# Antibody variants against a bacterial methyltransferase DNA-binding domain protein

The target is a bacterial methylated-DNA-[protein]-cysteine S-methyltransferase DNA binding domain-containing protein.

Target sequence: MLSFKERVYTIVSSIPRGEILTYKQVARLAGGPRAYRAVGNILHRHTVATLPCHRVIRSDGSIGGYQWGKQKKKRLLLKEGVKV

Starting antibody Fv, with heavy (HC) and light (LC) chains each numbered sequentially: VH: EVQLLESGGGLVQPGGSLRLSCAASGFTFDVEIMSWVRQAPGKGLEWVSSIIVLVGMTYYADSVKGRFTISRDNSKNTLYLQMNSLRAEDTAVYYCARPYSSDPDYLHALDVWGQGTTVTVSS VL: QAVLTQPASLSASPGASASLTCTLRSGISVGRKDIYWYQQKPGSPPQYLLRYFSDSNKQQGSGVPSRFSGSKDASANAGILLISGLQSEDEADYYCMIAHFLEYVFGGGTKLTVL

Here is the predicted structure of the unmutated complex.
Amino acid sequence: MLSFKERVYTIVSSIPRGEILTYKQVARLAGGPRAYRAVGNILHRHTVATLPCHRVIRSDGSIGGYQWGKQKKKRLLLKEGVKV
Amino acid sequence: EVQLLESGGGLVQPGGSLRLSCAASGFTFDVEIMSWVRQAPGKGLEWVSSIIVLVGMTYYADSVKGRFTISRDNSKNTLYLQMNSLRAEDTAVYYCARPYSSDPDYLHALDVWGQGTTVTVSS
Amino acid sequence: QAVLTQPASLSASPGASASLTCTLRSGISVGRKDIYWYQQKPGSPPQYLLRYFSDSNKQQGSGVPSRFSGSKDASANAGILLISGLQSEDEADYYCMIAHFLEYVFGGGTKLTVL
């Protein structure tokens, strides 16, 4: 059985370019609907270089944190056609 | 070297059931997504269903929702499509397909296809 | 209205170029989508050709000749598959596809005749 962290990684990996999910949506899909802050911590501390964690934003439309800084996250999203 | 082989097609009456299989060989188990795509005679491609293998998340086209179930047996490295309440419009060649790599830049490219298995629904 | 619209057929001469369009429905911007292209010859499964998002973010399928390339026409809200230097073996059906999470949508396909 996959851990919550492993389920988060799998769900985030599957977000297509130009799409986004919120931390709450990822938490719900991973089976912990109230654990959206844990999702944020998992994605902030991740070590998987290809994980598209920039595609996960806050439910209010703000971009949230990013391991390599908010400005880089904003640039990556804009390159993918997502206005934030 | 990566190969997918579908089986389980055949002739069935409306309202009947079939289970399709897709055997996978020649690659690792790091692929996260597998899909079924069908093609009715003389028609275009139609996506049917996908599964994120590691988490068991499944997705279905509206035309098959509630009638078809996608699943996988990791011990047999086999993808299944259980088709119930079959209709004439389900007549098609059914392909299984997957990306070659789990890299997010490749994950949605249906790079590897089987040869297809034919389902005919006719009275 | 279909999500992806492709012309049913297109003819072009050997050595010429063919431009195959894939128009997205109003409400879905081509600028936000990877456009995937597939070739299918009679009696065979589809073969992945390429993905195009932008000139700096694209991917050629393994073994696919460089004369196949992708682009977009933003004013037409369309993806484009360009086949240059047409050869007789390019006569096939061509499908575009987009992903919305794991829900894939194919265009109706274009039959390319080389004559």

All structures, and all effects on binding, are computed rather than measured.

## 1. HC M57L

HC M57L is predicted to bind much more tightly and becomes the running best. In CDR-H2, both methionine and leucine rest against target Ile11 and Leu29, but HC Val55 now reaches Ile11 too. The shorter, branched leucine probably fits this hydrophobic patch more snugly.

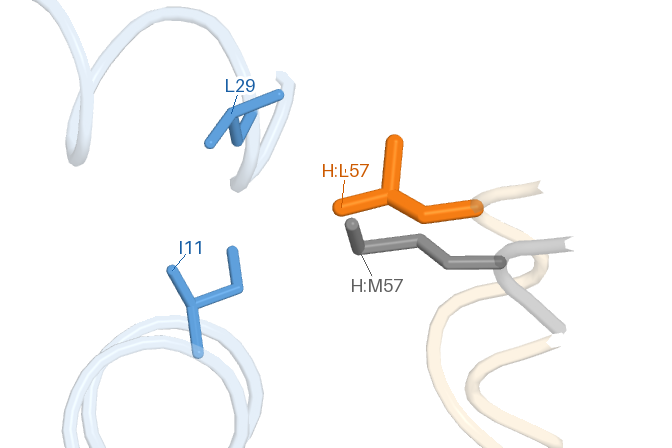
HC M57L beside target Ile11 and Leu29, with the old side chain gray, the new one orange and target residues blue. Here and below, any dashes link polar atoms that lie close in one sampled model; the text goes by what most predictions agree on, which may be fewer bonds.

## 2. HC L54G

HC L54G leaves predicted affinity about the same and is not kept. Glycine gives up most of this CDR-H2 position's contact with target Leu2, which therefore seems to contribute little.

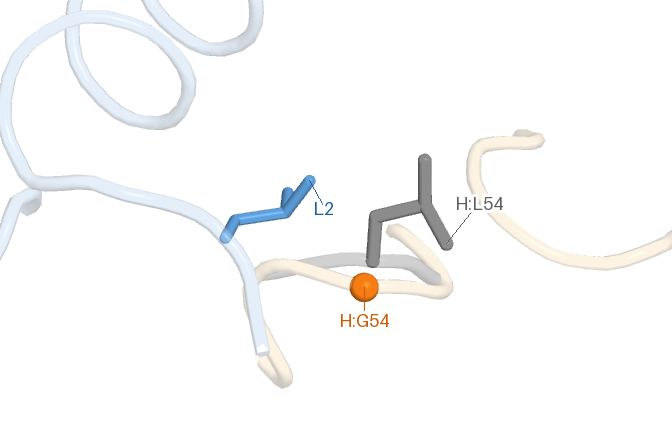
HC L54G near target Leu2.

## 3. HC E32N

With HC E32N, predicted affinity increases, and the edit joins the running best. The CDR-H1 glutamate lies against target Thr10, whereas asparagine only grazes it. The contacts do not explain the gain, though removing an unpaired charge from the interface may help.

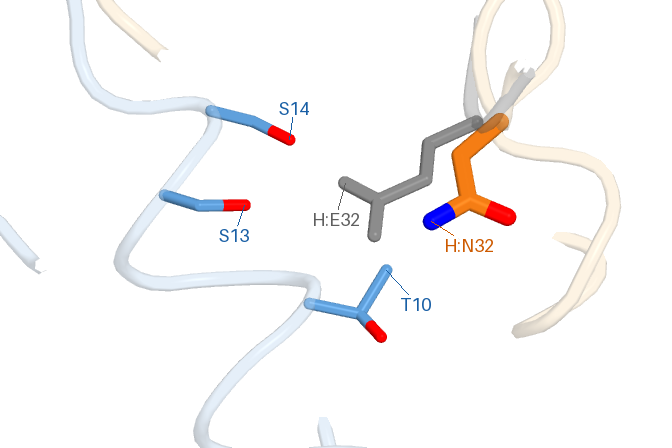
HC E32N with target Thr10, Ser13 and Ser14.

## 4. HC H108W

HC H108W is expected to be a far weaker binder and is dropped. The CDR-H3 histidine hydrogen-bonds to the backbone of target Ser14 and sits against Pro16. With tryptophan, the complex cannot be modelled reliably; the larger ring may not fit so close to the backbone.

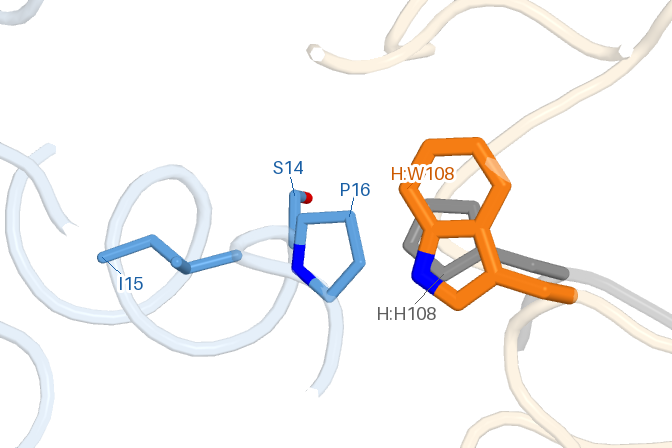
HC H108W with target Ser14, Ile15 and Pro16.

## 5. LC D34S

LC D34S is predicted to bind much worse, so the running best stands. The CDR-L1 aspartate forms a salt bridge with target Arg17, whereas serine hydrogen-bonds to target Glu19. The antibody shifts, and HC Leu57 leaves target Leu29 as HC Tyr59 engages it. The new contacts apparently cannot replace the charge pair.

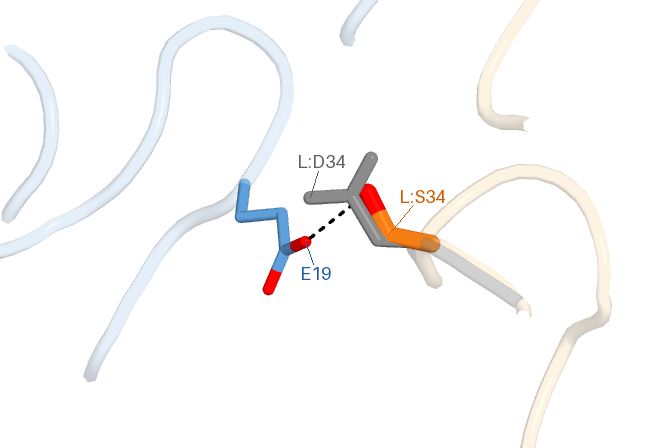
LC D34S near target Glu19, with the old binder overlaid on the new pose.

## 6. HC L54G and HC L107K

Together, HC L54G and HC L107K give a better predicted binder, and both are carried forward. In CDR-H3, lysine keeps leucine's contact with target Ser14 and adds hydrogen bonds to Ser13 and Ser14, a sensible match for this polar helix end. LC Asn57 gains contact with target Arg17, while HC Gly54 scarcely reaches target Leu2. Since L54G alone was neutral earlier, lysine is the likelier source of the gain.

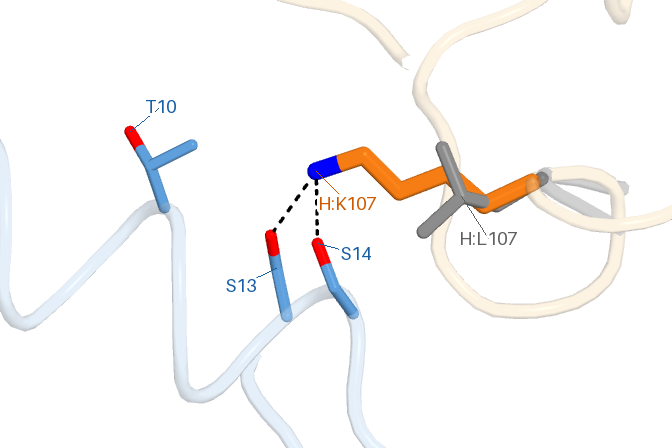
HC L107K with target Thr10, Ser13 and Ser14.

## 7. HC I52L and LC K33E

With HC I52L and LC K33E, predicted affinity decreases sharply, and neither is kept. HC Ile52 in CDR-H2 only brushes target Thr10 and Ser14, while LC Lys33 in CDR-L1 forms a salt bridge with target Glu19. The variant has no dependable pose. Repulsion between two glutamates is a plausible cause, but neither edit is tested alone.

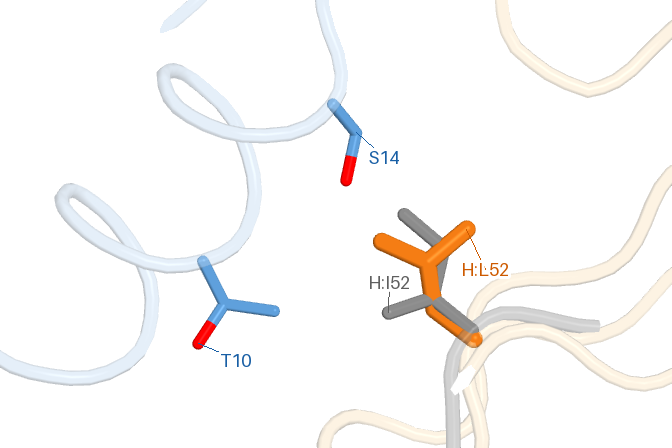
HC I52L near target Thr10 and Ser14, with the variant overlaid on the earlier pose.

## 8. HC P104S

HC P104S is predicted to bind about equally well, and proline stays. This CDR-H3 proline touches target Ser13, Thr50 and Pro52. Serine still meets Ser13 and Pro52 and hydrogen-bonds to the Thr50 backbone, suggesting an even trade of packing for polar contact.

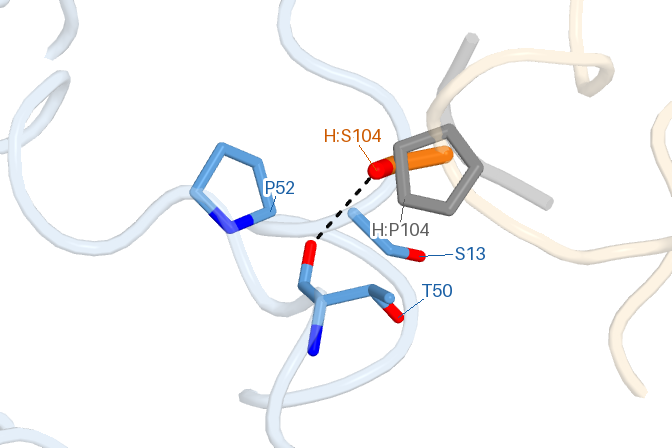
HC P104S with target Ser13, Thr50 and Pro52.

## 9. LC F53Y

LC F53Y is a much poorer predicted binder and is set aside. The CDR-L2 phenylalanine lies against target Arg17 and Glu80. Tyrosine keeps Arg17 and hydrogen-bonds to the target Lys79 backbone, but loses Glu80, while LC Asn57 loses Arg17. Accommodating the hydroxyl may cost more in packing than its hydrogen bond returns.

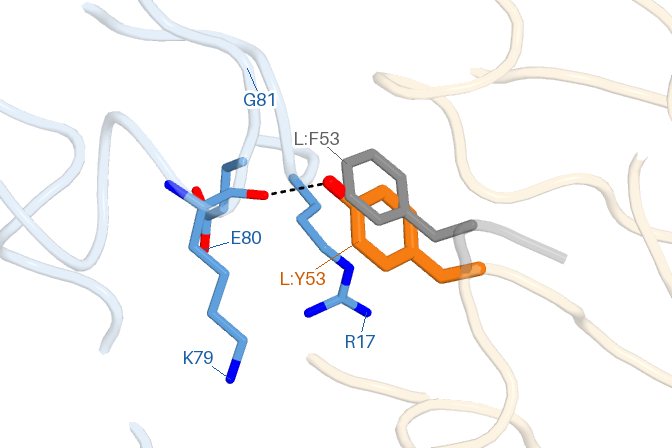
LC F53Y with target Arg17, Lys79, Glu80 and Gly81.

## 10. LC R51L

Predicted affinity hardly changes with LC R51L, which is not retained. This framework arginine puts a positive charge near target Arg17. Leucine removes that charge, and HC Asp105 gains a salt bridge with target Arg55. Both changes look favorable, so the contacts leave the neutral outcome unexplained.

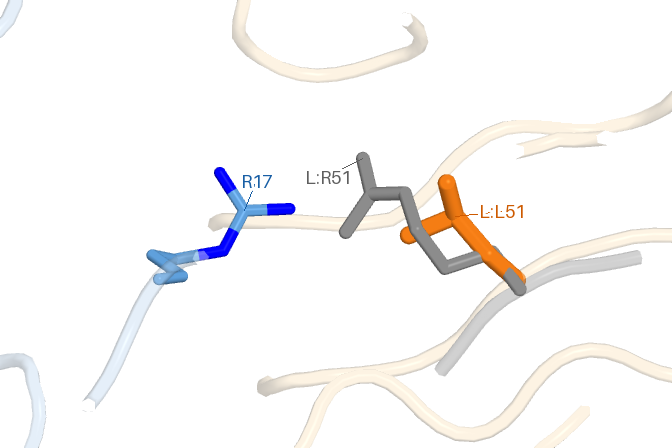
LC R51L near target Arg17.

## 11. LC F101V

LC F101V is predicted to bind far more weakly and is discarded. The CDR-L3 phenylalanine spans target Ser14, Ile15, Leu21 and Leu29, and its backbone hydrogen-bonds to target Glu19. Valine merely skims Glu19 and seems too short to cover this largely hydrophobic surface.

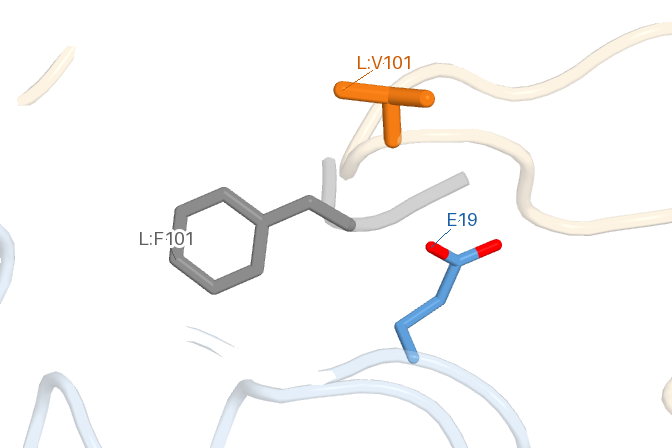
LC F101V near target Glu19, with the old binder overlaid on the new pose.

## 12. HC K107L and LC D34S

The variant with HC K107L and LC D34S is expected to be a much weaker binder, so neither edit stays. Leucine forfeits the hydrogen bonds to target Ser13 and Ser14, and serine exchanges the salt bridge with target Arg17 for hydrogen bonds to Glu19. The pose shifts as well. This variant alone cannot apportion the loss.

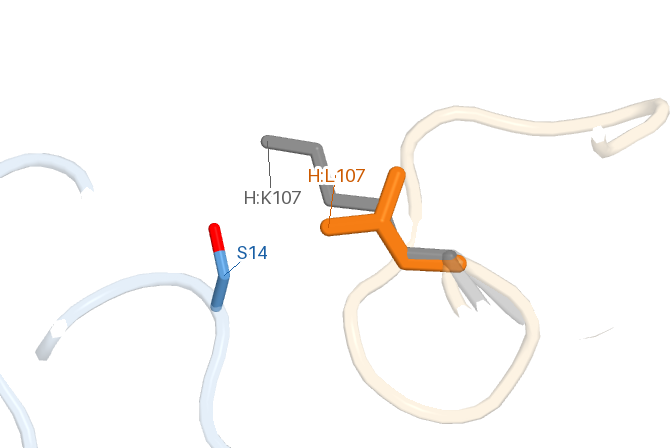
HC K107L near target Ser14, with the old binder overlaid on the new pose.

## 13. LC D34S

LC D34S alone, now with HC Lys107 present, is predicted to bind worse and is not kept. Serine again turns to target Glu19, the Arg17 salt bridge disappears and the antibody shifts. The loss is milder than in variant 12, which differs only at HC 107, supporting a contribution from lysine.

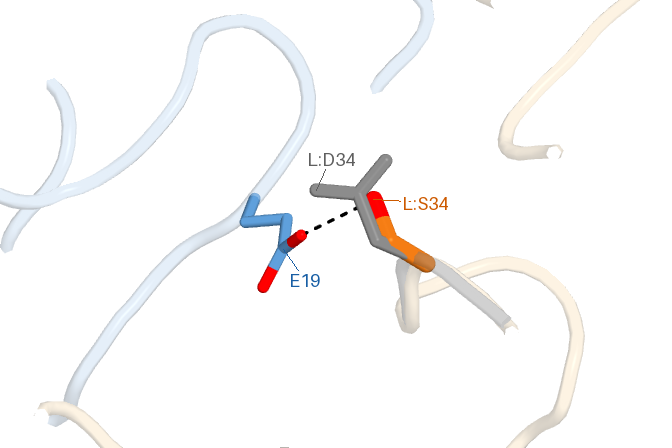
LC D34S beside target Glu19, with the old binder superimposed on the new pose.

## 14. LC F101L

Predicted affinity decreases greatly with LC F101L, so phenylalanine stays. Leucine preserves the backbone hydrogen bond to target Glu19 but loses the ring's contacts with Ser14, Ile15, Leu21 and Leu29. LC His100 also lets go of Glu19. As with valine, hydrophobicity seems insufficient without the ring's reach and shape.

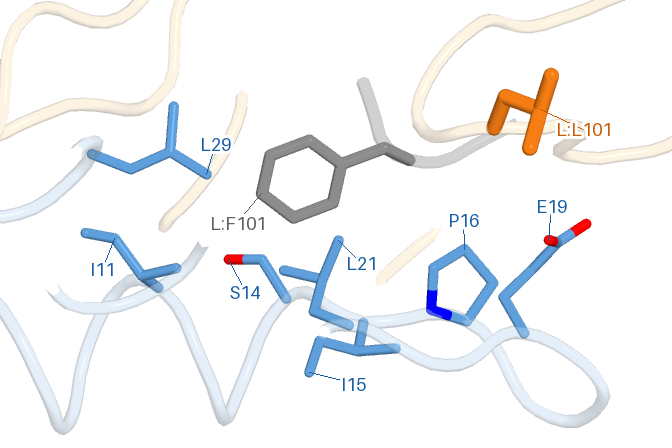
LC F101L with target Ile11, Ser14, Ile15, Pro16, Glu19, Leu21 and Leu29.

## 15. HC Y59W

HC Y59W is a poorer predicted binder and is dropped. The CDR-H2 tyrosine lightly touches target Leu29, whereas tryptophan makes no lasting contact, and LC Asn57 loses target Arg17. These small changes do not clearly explain the loss.

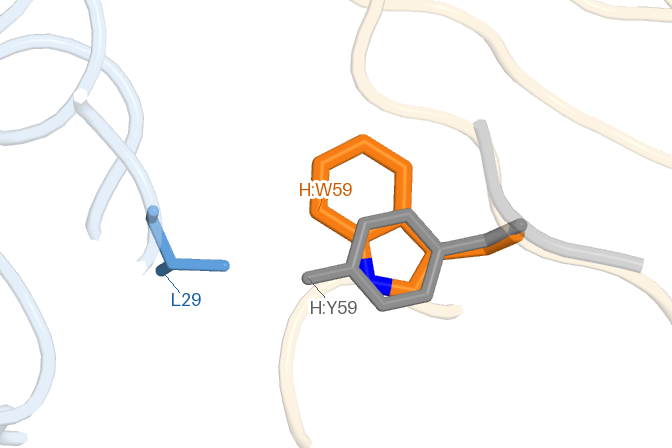
HC Y59W near target Leu29.

## 16. LC S29N

LC S29N is predicted to bind much as before and is not adopted. Neither side chain at this CDR-L1 position contacts the target consistently, which probably explains the tolerance.

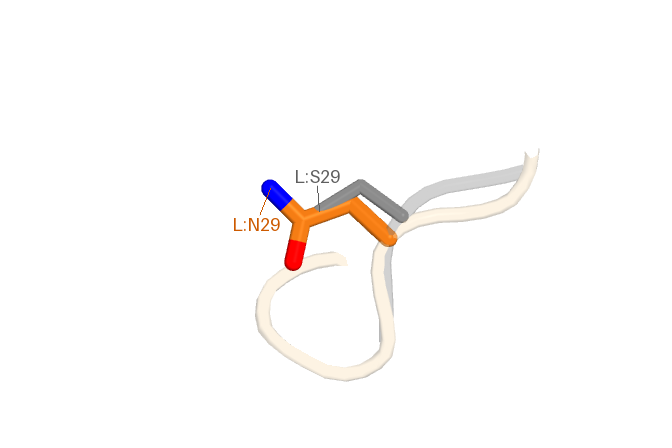
LC S29N, with no target residue close enough to draw.

## 17. LC R51Q

LC R51Q leaves predicted affinity essentially unchanged, and the running best stands. Like leucine, glutamine removes the positive charge beside target Arg17, and HC Asp105 pairs with target Arg55, although LC Asp34 loses some packing against Arg17. Two neutral replacements suggest that the apparent repulsion costs little overall.

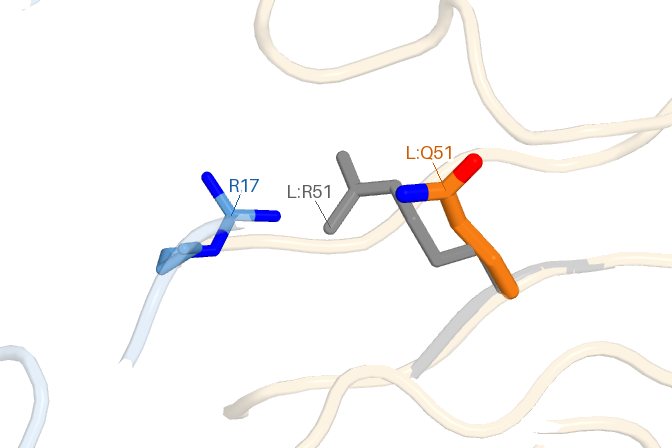
LC R51Q near target Arg17.

## What this target wants from a binder

The best design carries HC E32N, L54G, M57L and L107K. It has a confidently modelled interface and is predicted to bind much more tightly than the start.

Its sequence: VH: EVQLLESGGGLVQPGGSLRLSCAASGFTFDVNIMSWVRQAPGKGLEWVSSIIVGVGLTYYADSVKGRFTISRDNSKNTLYLQMNSLRAEDTAVYYCARPYSSDPDYKHALDVWGQGTTVTVSS VL: QAVLTQPASLSASPGASASLTCTLRSGISVGRKDIYWYQQKPGSPPQYLLRYFSDSNKQQGSGVPSRFSGSKDASANAGILLISGLQSEDEADYYCMIAHFLEYVFGGGTKLTVL

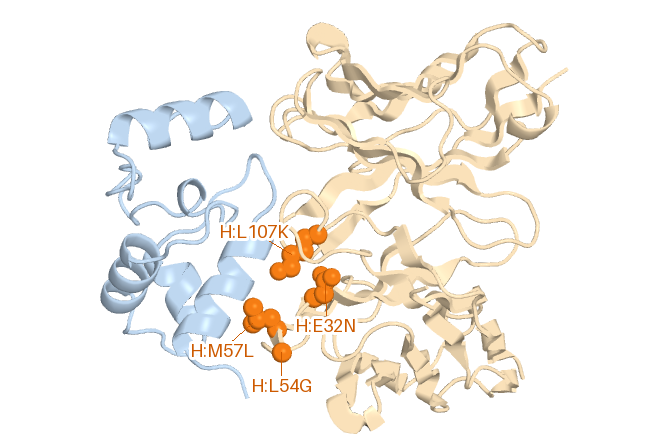
The final complex, with the target pale blue, the binder pale orange and side chains that differ from the start as orange spheres.

Around the target's Arg17 and Glu19 loop, the predictions favor complementary charges. LC Asp34 and HC Asp105 pair with Arg17, and LC Phe53 lies against it, while LC Lys33 and His100 engage Glu19.

On the hydrophobic surface of target Ile11, Ile15, Leu21 and Leu29, they favor phenylalanine at LC 101 and leucine at HC 57, with HC Val55 alongside. Near target Thr10, Ser13 and Ser14, they favor polar residues: lysine at HC 107, histidine at HC 108 and asparagine over glutamate at HC 32.

HC 54, HC 104, LC 29 and LC 51 tolerate the replacements tried. The predictions argue against serine at LC 34, smaller aliphatic residues at LC 101, tyrosine at LC 53, tryptophan at HC 59 or 108 and, less certainly, charge reversal at LC 33.